# Notebook: stepwise edits to a nanobody against the peptide chaperone PqqD

The target is the PqqD protein of an Acidobacteriota bacterium, a small chaperone that carries a precursor peptide during the making of the cofactor PQQ. The sequence used may be one domain of it. Every structure and every verdict on binding below is computed; nothing has been measured at the bench.

Target sequence: MVRARVAELTDASVPKFAAGCRWGGPTEAPVVLFPEGAIRVEGTGRVILELCDGHFSLAEIVQKLETQFILAPKGKISADVRTFLEQLHAKRIVDY

Starting nanobody sequence: EVQLVESGGGLVQAGGSLRLSCVASGIDVETRMLAWYRQPPGNERDWVATITRFFTAYADSVKGRFTVSRDNAKNTLYLQMNSLEPEDTATYYCWDERSRIWGQGTLVTVSS

Predicted structure:
């Protein structure tokens, strides 16, 4: 059985931590632990990852962030979230 | 066309420090997923560190000793290596995930 190594991210995708990945580190400066190492996220990355629990679609995550960051240029939040999740998927941190 | 040119390697004693540079052209380091890999003599390339606009990541073997960073104005990626050990001896390569281009590498030798 052959599985695709890269899933396409769509508005209906429901991202979640991949197997073997979890929050760790100090409460005030958390990191994501994964089998090969650890990731420190910048800016709003923590907020995005807290929503990656398998209960929110990409569209819902973007909508929540757009409510919080009303001054962002149109489309920027969606583009940044997509790029962020695709990069974490490439490191096998997030599945969708 | 994408080019990545590493520099800063050399001979250093255990416990020492080096800073490697990777000067990029054909891409903006600010927007890319860039990584350092290393290839110990006679072995395969191992992942060392990754930097994107959104996060940094480190292999367990270098966590706490190495720091990846970038200077967007100089279009340059850095690897600060502290507390070097002989097992850090390798050719260090810069890698751009999107273009899948490697640099030519810079040799780091850590002597005891």
């Amino acid at each position: 059985m052959v599985r695709a190594r890269v899933a396409e991210l769509t508005d209906a995708s429901v991202p979640k931590f991949a197997a073997g990945c979890r929050w760790g580190g100090p409460t005030e400066a958390p990191v994501v632990l994964f089998p090969e190492g650890a990731i420190r996220v910048e800016g709003t990355g923590r907020v995005i990852l807290e929503l990656c629990d398998g209960h929110f679609s990409l569209a819902e995550i973007v909508q929540k962030l757009e409510t919080q960051f009303i001054l962002a240029p149109k489309g920027k939040i969606s583009a940044d979230v997509r790029t962020f999740l695709e990069q974490l998927h490439a490191k096998r941190i997030v599945d969708y | 066309e994408v080019q990545l040119v590493e520099s800063g390697g050399g001979l250093v004693q255990a416990g020492g420090s080096l800073r490697l540079s990777c000067v990029a052209s054909g891409i903006d380091v600010e927007t890319r997923m860039l990584a350092w890999y290393r290839q110990p003599p006679g072995n395969e390339r191992d992942w060392v560190a990754t930097i994107t606009r959104f996060f940094t990541a480190y292999a367990d073997s270098v966590k706490g000793r190495f720091t990846v960073s970038r200077d967007n104005a100089k279009n340059t990626l850095y690897l600060q290596m502290n507390s070097l050990e002989p097992e850090d001896t390798a050719t260090y390569y810069c890698w751009d995930e999107r273009s899948r281009i490697w640099g030519q590498g810079t040799l780091v030798t850590v002597s005891s």

Residues are numbered sequentially along each chain as shown. The starting nanobody sits mostly on its second binding loop, CDR2, against two neighboring pieces of the target: the strand from Phe34 to Glu42 and the helix that carries Lys76 to Lys91. Along the strand, the binder's Phe54, Thr56, Tyr58 and Asp60 form backbone-to-backbone hydrogen bonds with the target's Glu42, Arg40, Ala38 and Glu36. Binder numbers climb as target numbers fall, so the two stretches run in opposite directions.

Side chains fill in the rest. The binder's Phe55 reaches into a greasy pocket made by the target's Ile39, Val41, Phe84 and Leu88, with Gln87 at its edge. Phe54 lies on Asp80, Thr83 and Phe84. Arg53 forms a salt bridge with the target's Asp80, although Lys76, of like charge, is close by. Thr52 hydrogen-bonds to Gln87 and touches it. Ala57 rests on Ile39. Outside CDR2, Met33 in CDR1 covers Gln87 and Lys91, and the framework residue Trp47 covers Phe34, Glu36 and Lys91.

Each step edits the parent, meaning the best design so far. An edit is carried forward only if the new design is predicted to bind better than that parent.

**Step 1.** Log: Met33Asp + Arg53Lys vs the parent -> predicted far worse. The parent stays. In the parent, Met33 lies against the target's Gln87 and Lys91, while Arg53 pairs with Asp80. The model finds no reliable placement for the edited design, so its new contacts cannot be read. Asp33 would be smaller and charged where a greasy side chain had been, which may cost contact, while Lys53 at least keeps the positive charge. The two edits came together, so neither can be blamed alone.

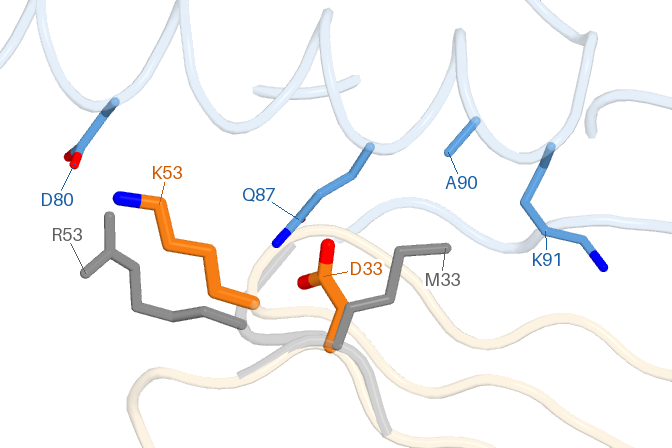
Met33Asp + Arg53Lys laid onto the parent's pose, with the old side chains in gray, the new ones in orange and the target's Asp80, Gln87, Ala90 and Lys91 in blue. The close-ups each come from a single predicted structure, whose polar contacts are dashed; the description keeps to bonds found in a majority of the models.

**Step 2.** Phe55Arg + Tyr58Arg on the target: a probable impairment, and a large one. The parent stays. Phe55 is the side chain in the greasy pocket, and Tyr58 holds the target's Ala38 through its backbone. The edited design has no dependable modelled pose. A likely reason is that a charged arginine at 55 is poorly suited to a pocket lined by Ile39, Val41, Phe84 and Leu88. What the arginine at 58 contributes cannot be told from this pair.

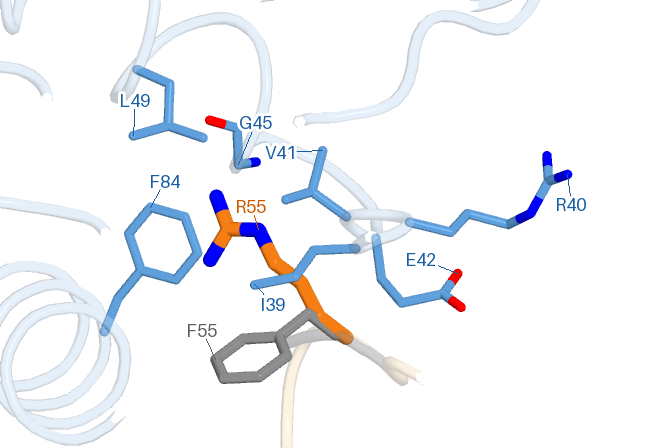
Phe55Arg laid onto the parent's pose, near the target's Ile39, Arg40, Val41, Glu42, Gly45, Leu49 and Phe84.

**Step 3.** The Thr50Asn + Ala59Arg variant is compared with the parent, and its predicted binding is judged better. It becomes the new parent. Both positions are in CDR2. Thr50 had only a glancing contact with the target's Lys91; Asn50 hydrogen-bonds to that lysine and lies against it. Residue 59 makes only slight contact with Glu36 and Gly37, before and after. The new contact at 50 is the visible gain, though Arg59 may help through its charge near Glu36. The pair does not separate the two.

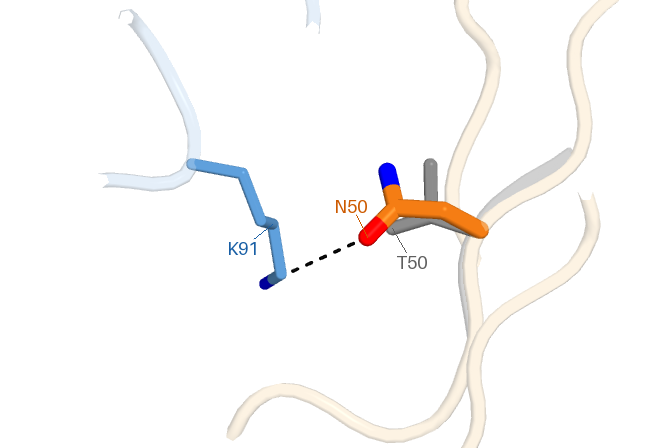
Thr50Asn beside the target's Lys91.

**Step 4.** Phe54Leu + Phe55Pro likely makes the binder, relative to the parent, a much looser one. The parent stays. Phe54 covers the target's Asp80, Thr83 and Phe84 and bonds through its backbone to Glu42; Phe55 fills the neighboring pocket. With both changed, the model no longer settles on a trustworthy pose. Two aromatic rings are lost at once, and proline is a small, rigid replacement for the one in the pocket. Either loss could matter, and this step cannot divide the damage.

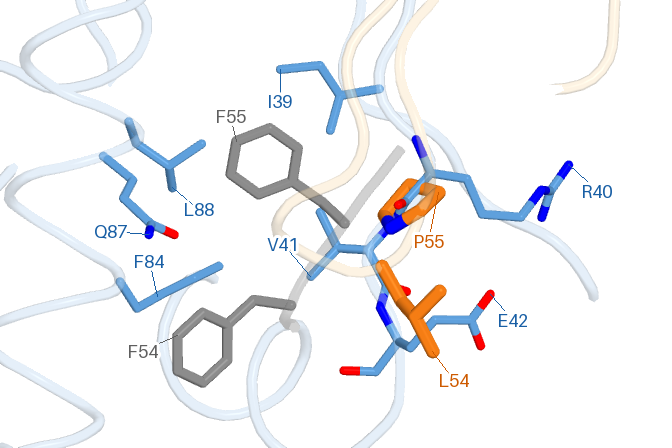
Phe54Leu + Phe55Pro laid onto the parent's pose, near the target's Ile39, Arg40, Val41, Glu42, Phe84, Gln87 and Leu88.

**Step 5.** What Tyr58Arg produces, where the target is concerned, is tighter predicted binding. The edit is carried forward. Residue 58 is in the part of CDR2 that runs beside the target's strand. Its backbone hydrogen bond with Ala38 is present before and after, and no other contact is seen to change. The contacts therefore do not explain the gain. They do show that the bond to Ala38 survives a complete change of side chain, as a backbone bond can.

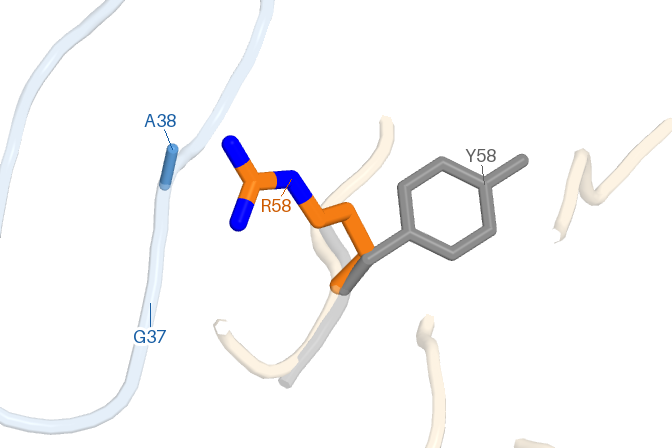
Tyr58Arg beside the target's Gly37 and Ala38.

**Step 6.** Log: Asn50Tyr + Arg59Ala vs the parent -> predicted far worse. The parent stays. Tyr50 still hydrogen-bonds to the target's Lys91 and lies against it, and the binder's Glu97 even gains a salt bridge with that lysine. Elsewhere, Trp47 loses its contact with Lys91, and Thr52 loses its hydrogen bond to Gln87. Tyrosine is much bulkier than asparagine, so it may be crowding these neighbors. Arg59Ala also removes a positive charge near Glu36, and its share is unknown.

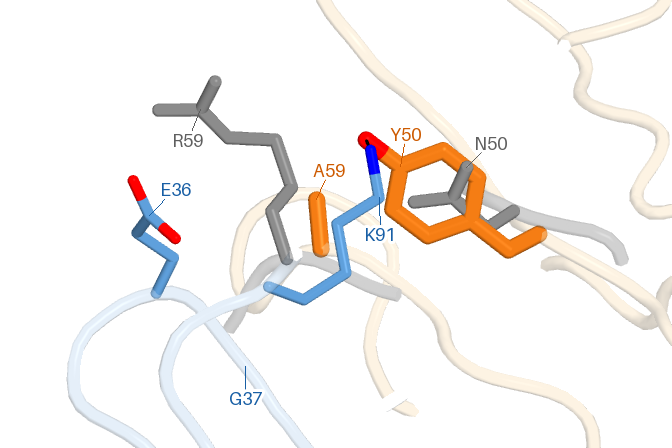
Asn50Tyr + Arg59Ala near the target's Glu36, Gly37 and Lys91.

**Step 7.** Thr52Val on the target: a probable impairment, again large. The parent stays. Thr52, in CDR2, both touches the target's Gln87 and hydrogen-bonds to it. Valine is close to threonine in size, but its side chain cannot hydrogen-bond. The variant has no pose firm enough to interpret. The lost polar group is the likeliest reason, since the change in bulk is small.

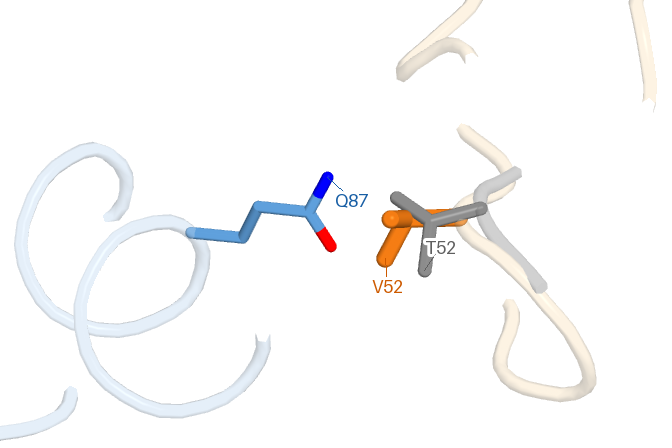
Thr52Val laid onto the parent's pose, beside the target's Gln87.

**Step 8.** The Thr56Glu + Arg58Tyr variant is compared with the parent, and its predicted binding is judged far worse. The parent stays. Both backbone bonds survive, residue 56 with the target's Arg40 and residue 58 with Ala38. Glu56 even adds a salt bridge with Arg40. That gain does not rescue the design. One possible cost is the new negative charge in the neighborhood of the target's Glu42. The step also undoes the arginine at 58 that came with a predicted gain in step 5, so the blame remains shared.

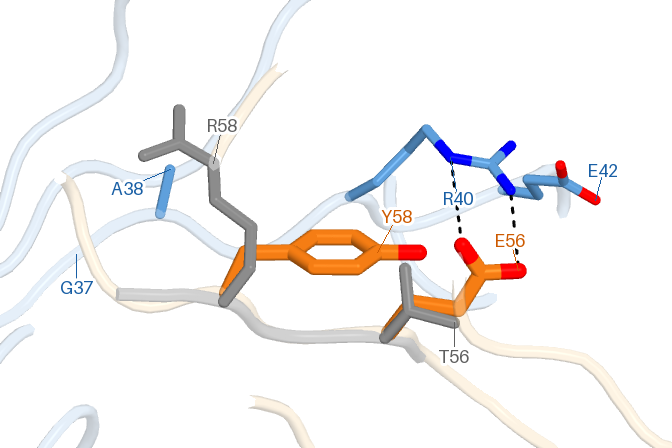
Thr56Glu + Arg58Tyr near the target's Gly37, Ala38, Arg40 and Glu42.

**Step 9.** Thr52Asn likely makes the binder, relative to the parent, a much looser one. The parent stays. Asparagine keeps the hydrogen bond to the target's Gln87 but loses the close side-chain contact that threonine had with it. Set beside Thr52Val, this suggests that the position needs both a polar group and threonine's particular shape.

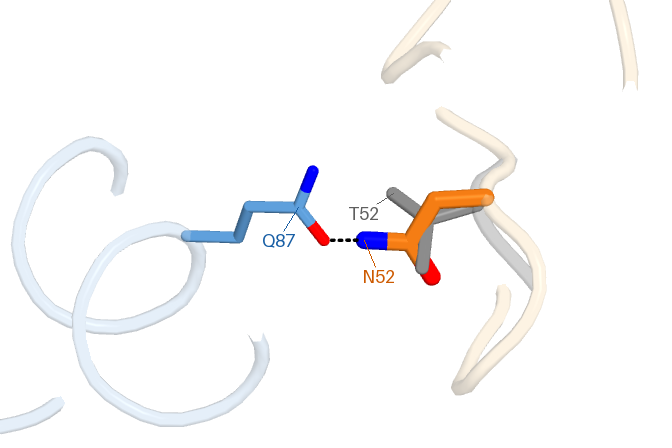
Thr52Asn beside the target's Gln87.

**Step 10.** What Phe55Trp produces, where the target is concerned, is tighter predicted binding. The edit is carried forward. Trp55 keeps every contact Phe55 had, with Ile39, Val41, Phe84, Gln87 and Leu88, and extends to the target's Lys91. Asn50 gives up its packing against Lys91 but keeps its hydrogen bond. The likely reason is size: tryptophan is a larger aromatic side chain and covers more of the same greasy surface.

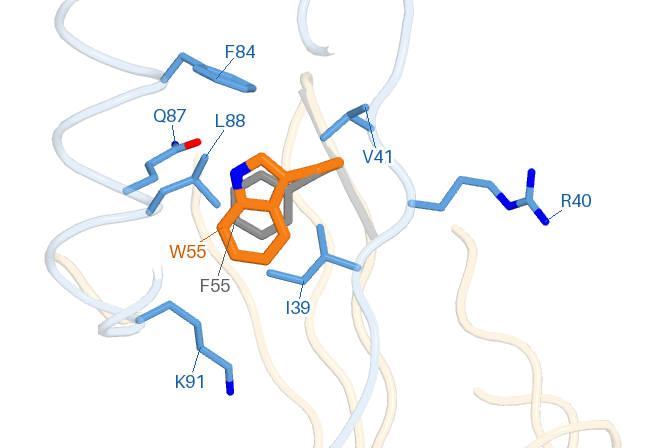
Phe55Trp among the target's Ile39, Arg40, Val41, Phe84, Gln87, Leu88 and Lys91.

**Step 11.** Log: Asn50Thr vs the parent -> predicted worse. The parent stays. This edit restores the starting residue at 50 and changes nothing else. The hydrogen bond to the target's Lys91 disappears, leaving only a faint contact. Losing that bond is a plausible cause. The step also supports the view that Asn50 carries at least part of the gain seen in step 3.

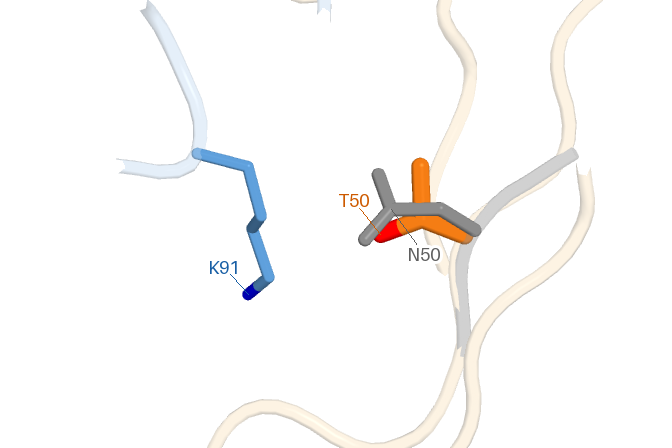
Asn50Thr beside the target's Lys91.

**Step 12.** Thr56Met on the target: a probable impairment, and a large one. The parent stays. Met56 keeps the backbone bond with Arg40 and adds side-chain contact with that same residue. Nearby, Asn50 regains its packing on the target's Lys91, while Met33 loses its own. Counted simply, contacts are not scarcer, so they do not explain the drop. Methionine's longer, greasy side chain may suit a spot beside a charged arginine poorly.

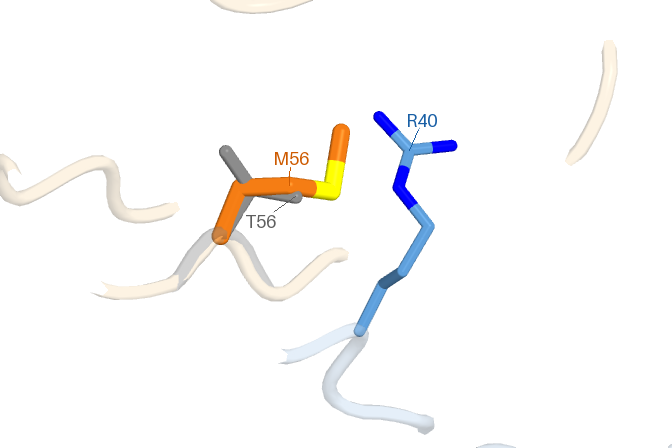
Thr56Met beside the target's Arg40.

**Step 13.** The Thr56Ile variant is compared with the parent, and its predicted binding is judged worse. The parent stays. The backbone bond between residue 56 and the target's Arg40 is unchanged, and no other contact is seen to shift. Isoleucine is branched like threonine but lacks its hydroxyl group, which may matter here. The contacts themselves offer no explanation.

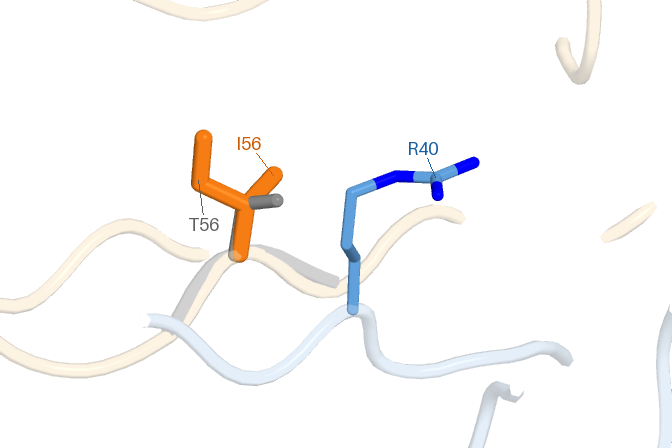
Thr56Ile beside the target's Arg40.

**Step 14.** Arg32Pro + Phe54Gln likely makes the binder, relative to the parent, a much looser one. The parent stays. Arg32, in CDR1, only grazes the target's Gln87. Phe54 does far more, lying on Asp80, Thr83 and Phe84 and bonding through its backbone to Glu42. The model gives the edited design no pose to rely on. Replacing an aromatic ring with a polar glutamine probably weakens the contact with Phe84, but the proline in CDR1 could also contribute.

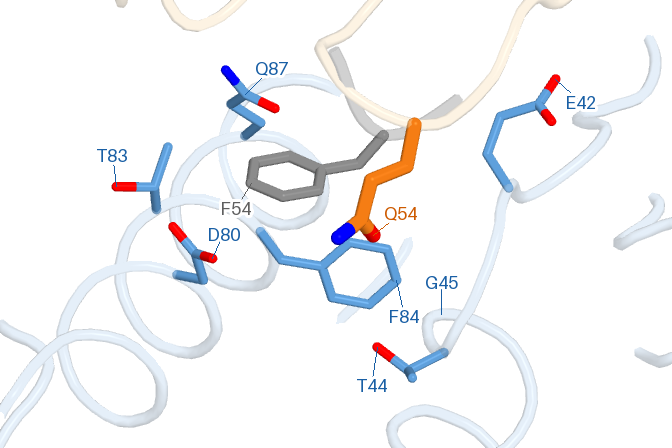
Phe54Gln laid onto the parent's pose, near the target's Glu42, Thr44, Gly45, Asp80, Thr83, Phe84 and Gln87.

**Step 15.** What Thr56Asn produces, where the target is concerned, is much weaker predicted binding. The parent stays. Asn56 keeps the backbone bond with Arg40 and gains a hydrogen bond to the target's Glu42. Asn50 again packs against Lys91 as Met33 lets go of it. An added hydrogen bond would normally look like progress, so the contacts leave this result largely unexplained. It is a useful caution against judging a design by the number of its bonds.

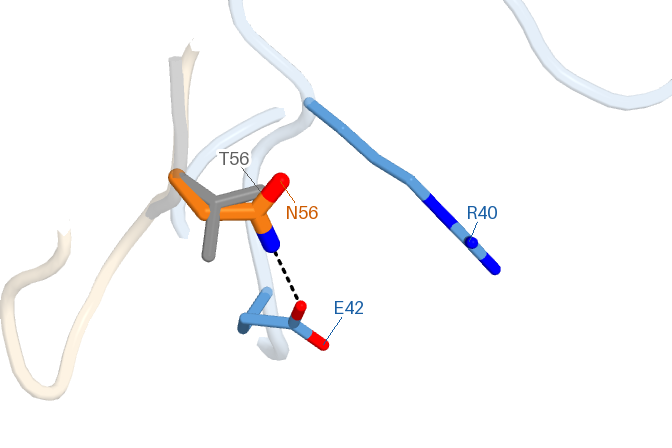
Thr56Asn near the target's Arg40 and Glu42.

**Step 16.** Log: Arg53Gly vs the parent -> predicted far worse. The parent stays. Arg53, in CDR2, forms the salt bridge with the target's Asp80. Glycine has no side chain to replace it, and position 53 is left with no lasting contact on the target. The lost charge pair is the likely reason, and it seems to outweigh any relief from removing a positive charge near Lys76.

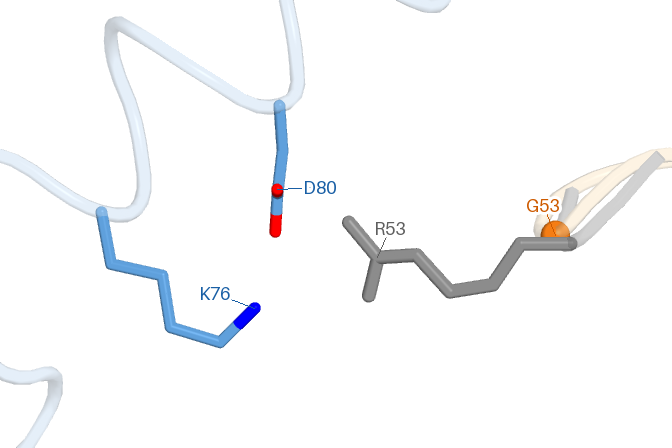
Arg53Gly near the target's Lys76 and Asp80.

**Step 17.** Thr56Ser on the target: a probable impairment. The parent stays. Serine keeps the hydroxyl group and the backbone bond with Arg40, and lacks only threonine's methyl group. Met33 loses its contact with the target's Lys91. So small an edit suggests that a hydroxyl alone is not enough at 56, and that the methyl group also counts.

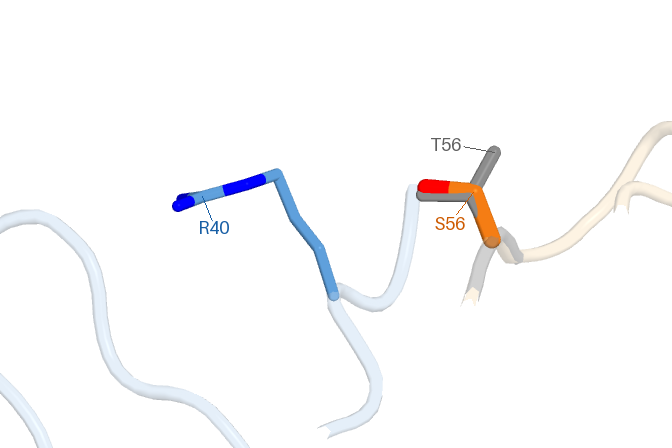
Thr56Ser beside the target's Arg40.

**Step 18.** The Thr56Asn + Ala57Val variant is compared with the parent, and its predicted binding is judged far worse. The parent stays. Asn56 alone already came out far worse in step 15. Here Ala57, which rests on the target's Ile39, is enlarged as well, and the model loses any dependable pose. Valine may be too bulky for a close fit beside the strand, but with Asn56 present its own effect cannot be isolated.

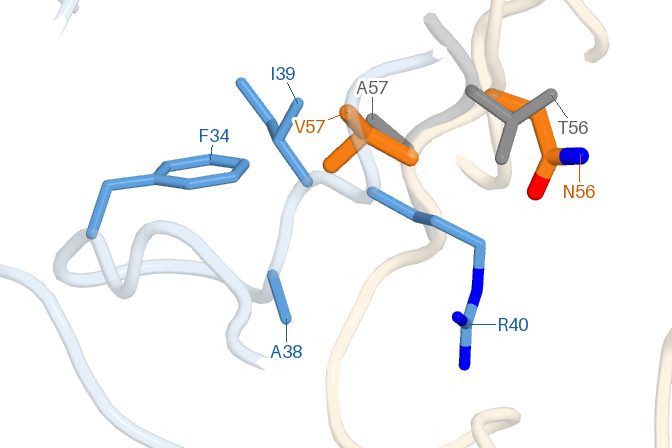
Ala57Val + Thr56Asn laid onto the parent's pose, near the target's Phe34, Ala38, Ile39 and Arg40.

The best design overall is therefore the parent left by step 10. It differs from the start by Thr50Asn, Phe55Trp, Tyr58Arg and Ala59Arg, and is predicted to bind far better than the starting nanobody.

Final nanobody sequence: EVQLVESGGGLVQAGGSLRLSCVASGIDVETRMLAWYRQPPGNERDWVANITRFWTARRDSVKGRFTVSRDNAKNTLYLQMNSLEPEDTATYYCWDERSRIWGQGTLVTVSS

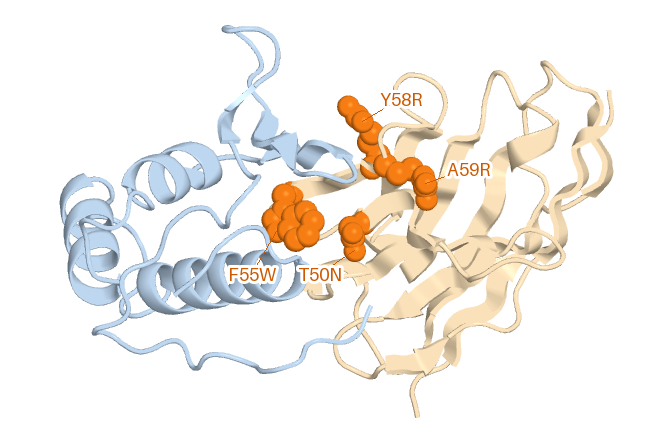
The whole final complex, with the target in pale blue, the binder in pale orange and the side chains that differ from the start as orange spheres.

**What this target wants from a binder.** The predictions favor a CDR2 that runs along the target's strand from Glu36 to Glu42 and presses side chains onto the helix beside it. The center of the interface is position 55, which calls for a large aromatic side chain. Tryptophan is favored over phenylalanine, while arginine and proline each appeared in much poorer designs, though always with a second edit. Position 54 also seems to want its aromatic ring, with the same reservation about paired edits.

Around that center, the polar positions are exacting. At 53, an arginine facing Asp80 is favored, and removing it is costly; lysine was tried only alongside another edit, so it remains open. At 52, threonine is favored over both valine and asparagine, which suggests that hydrogen bonding and snug contact with Gln87 are needed together. At 50, asparagine is favored over threonine for its bond to Lys91, while the bulkier tyrosine fared badly in a paired edit.

Along the strand, position 56 should stay threonine. Serine, isoleucine, methionine and asparagine are all predicted to be worse, even where contacts are kept or added, and glutamate did poorly in a pair. Position 58 favors arginine over tyrosine, for reasons the contacts do not show. Arginine at 59 belongs to the best design, but its own value is untested. Small alanine at 57 and greasy methionine at 33 are sensible to keep, though neither was tested alone.

What to avoid, then, is charge in the greasy pocket, loss of the arginine facing Asp80, and changes at 52 or 56 made only to gain one more bond.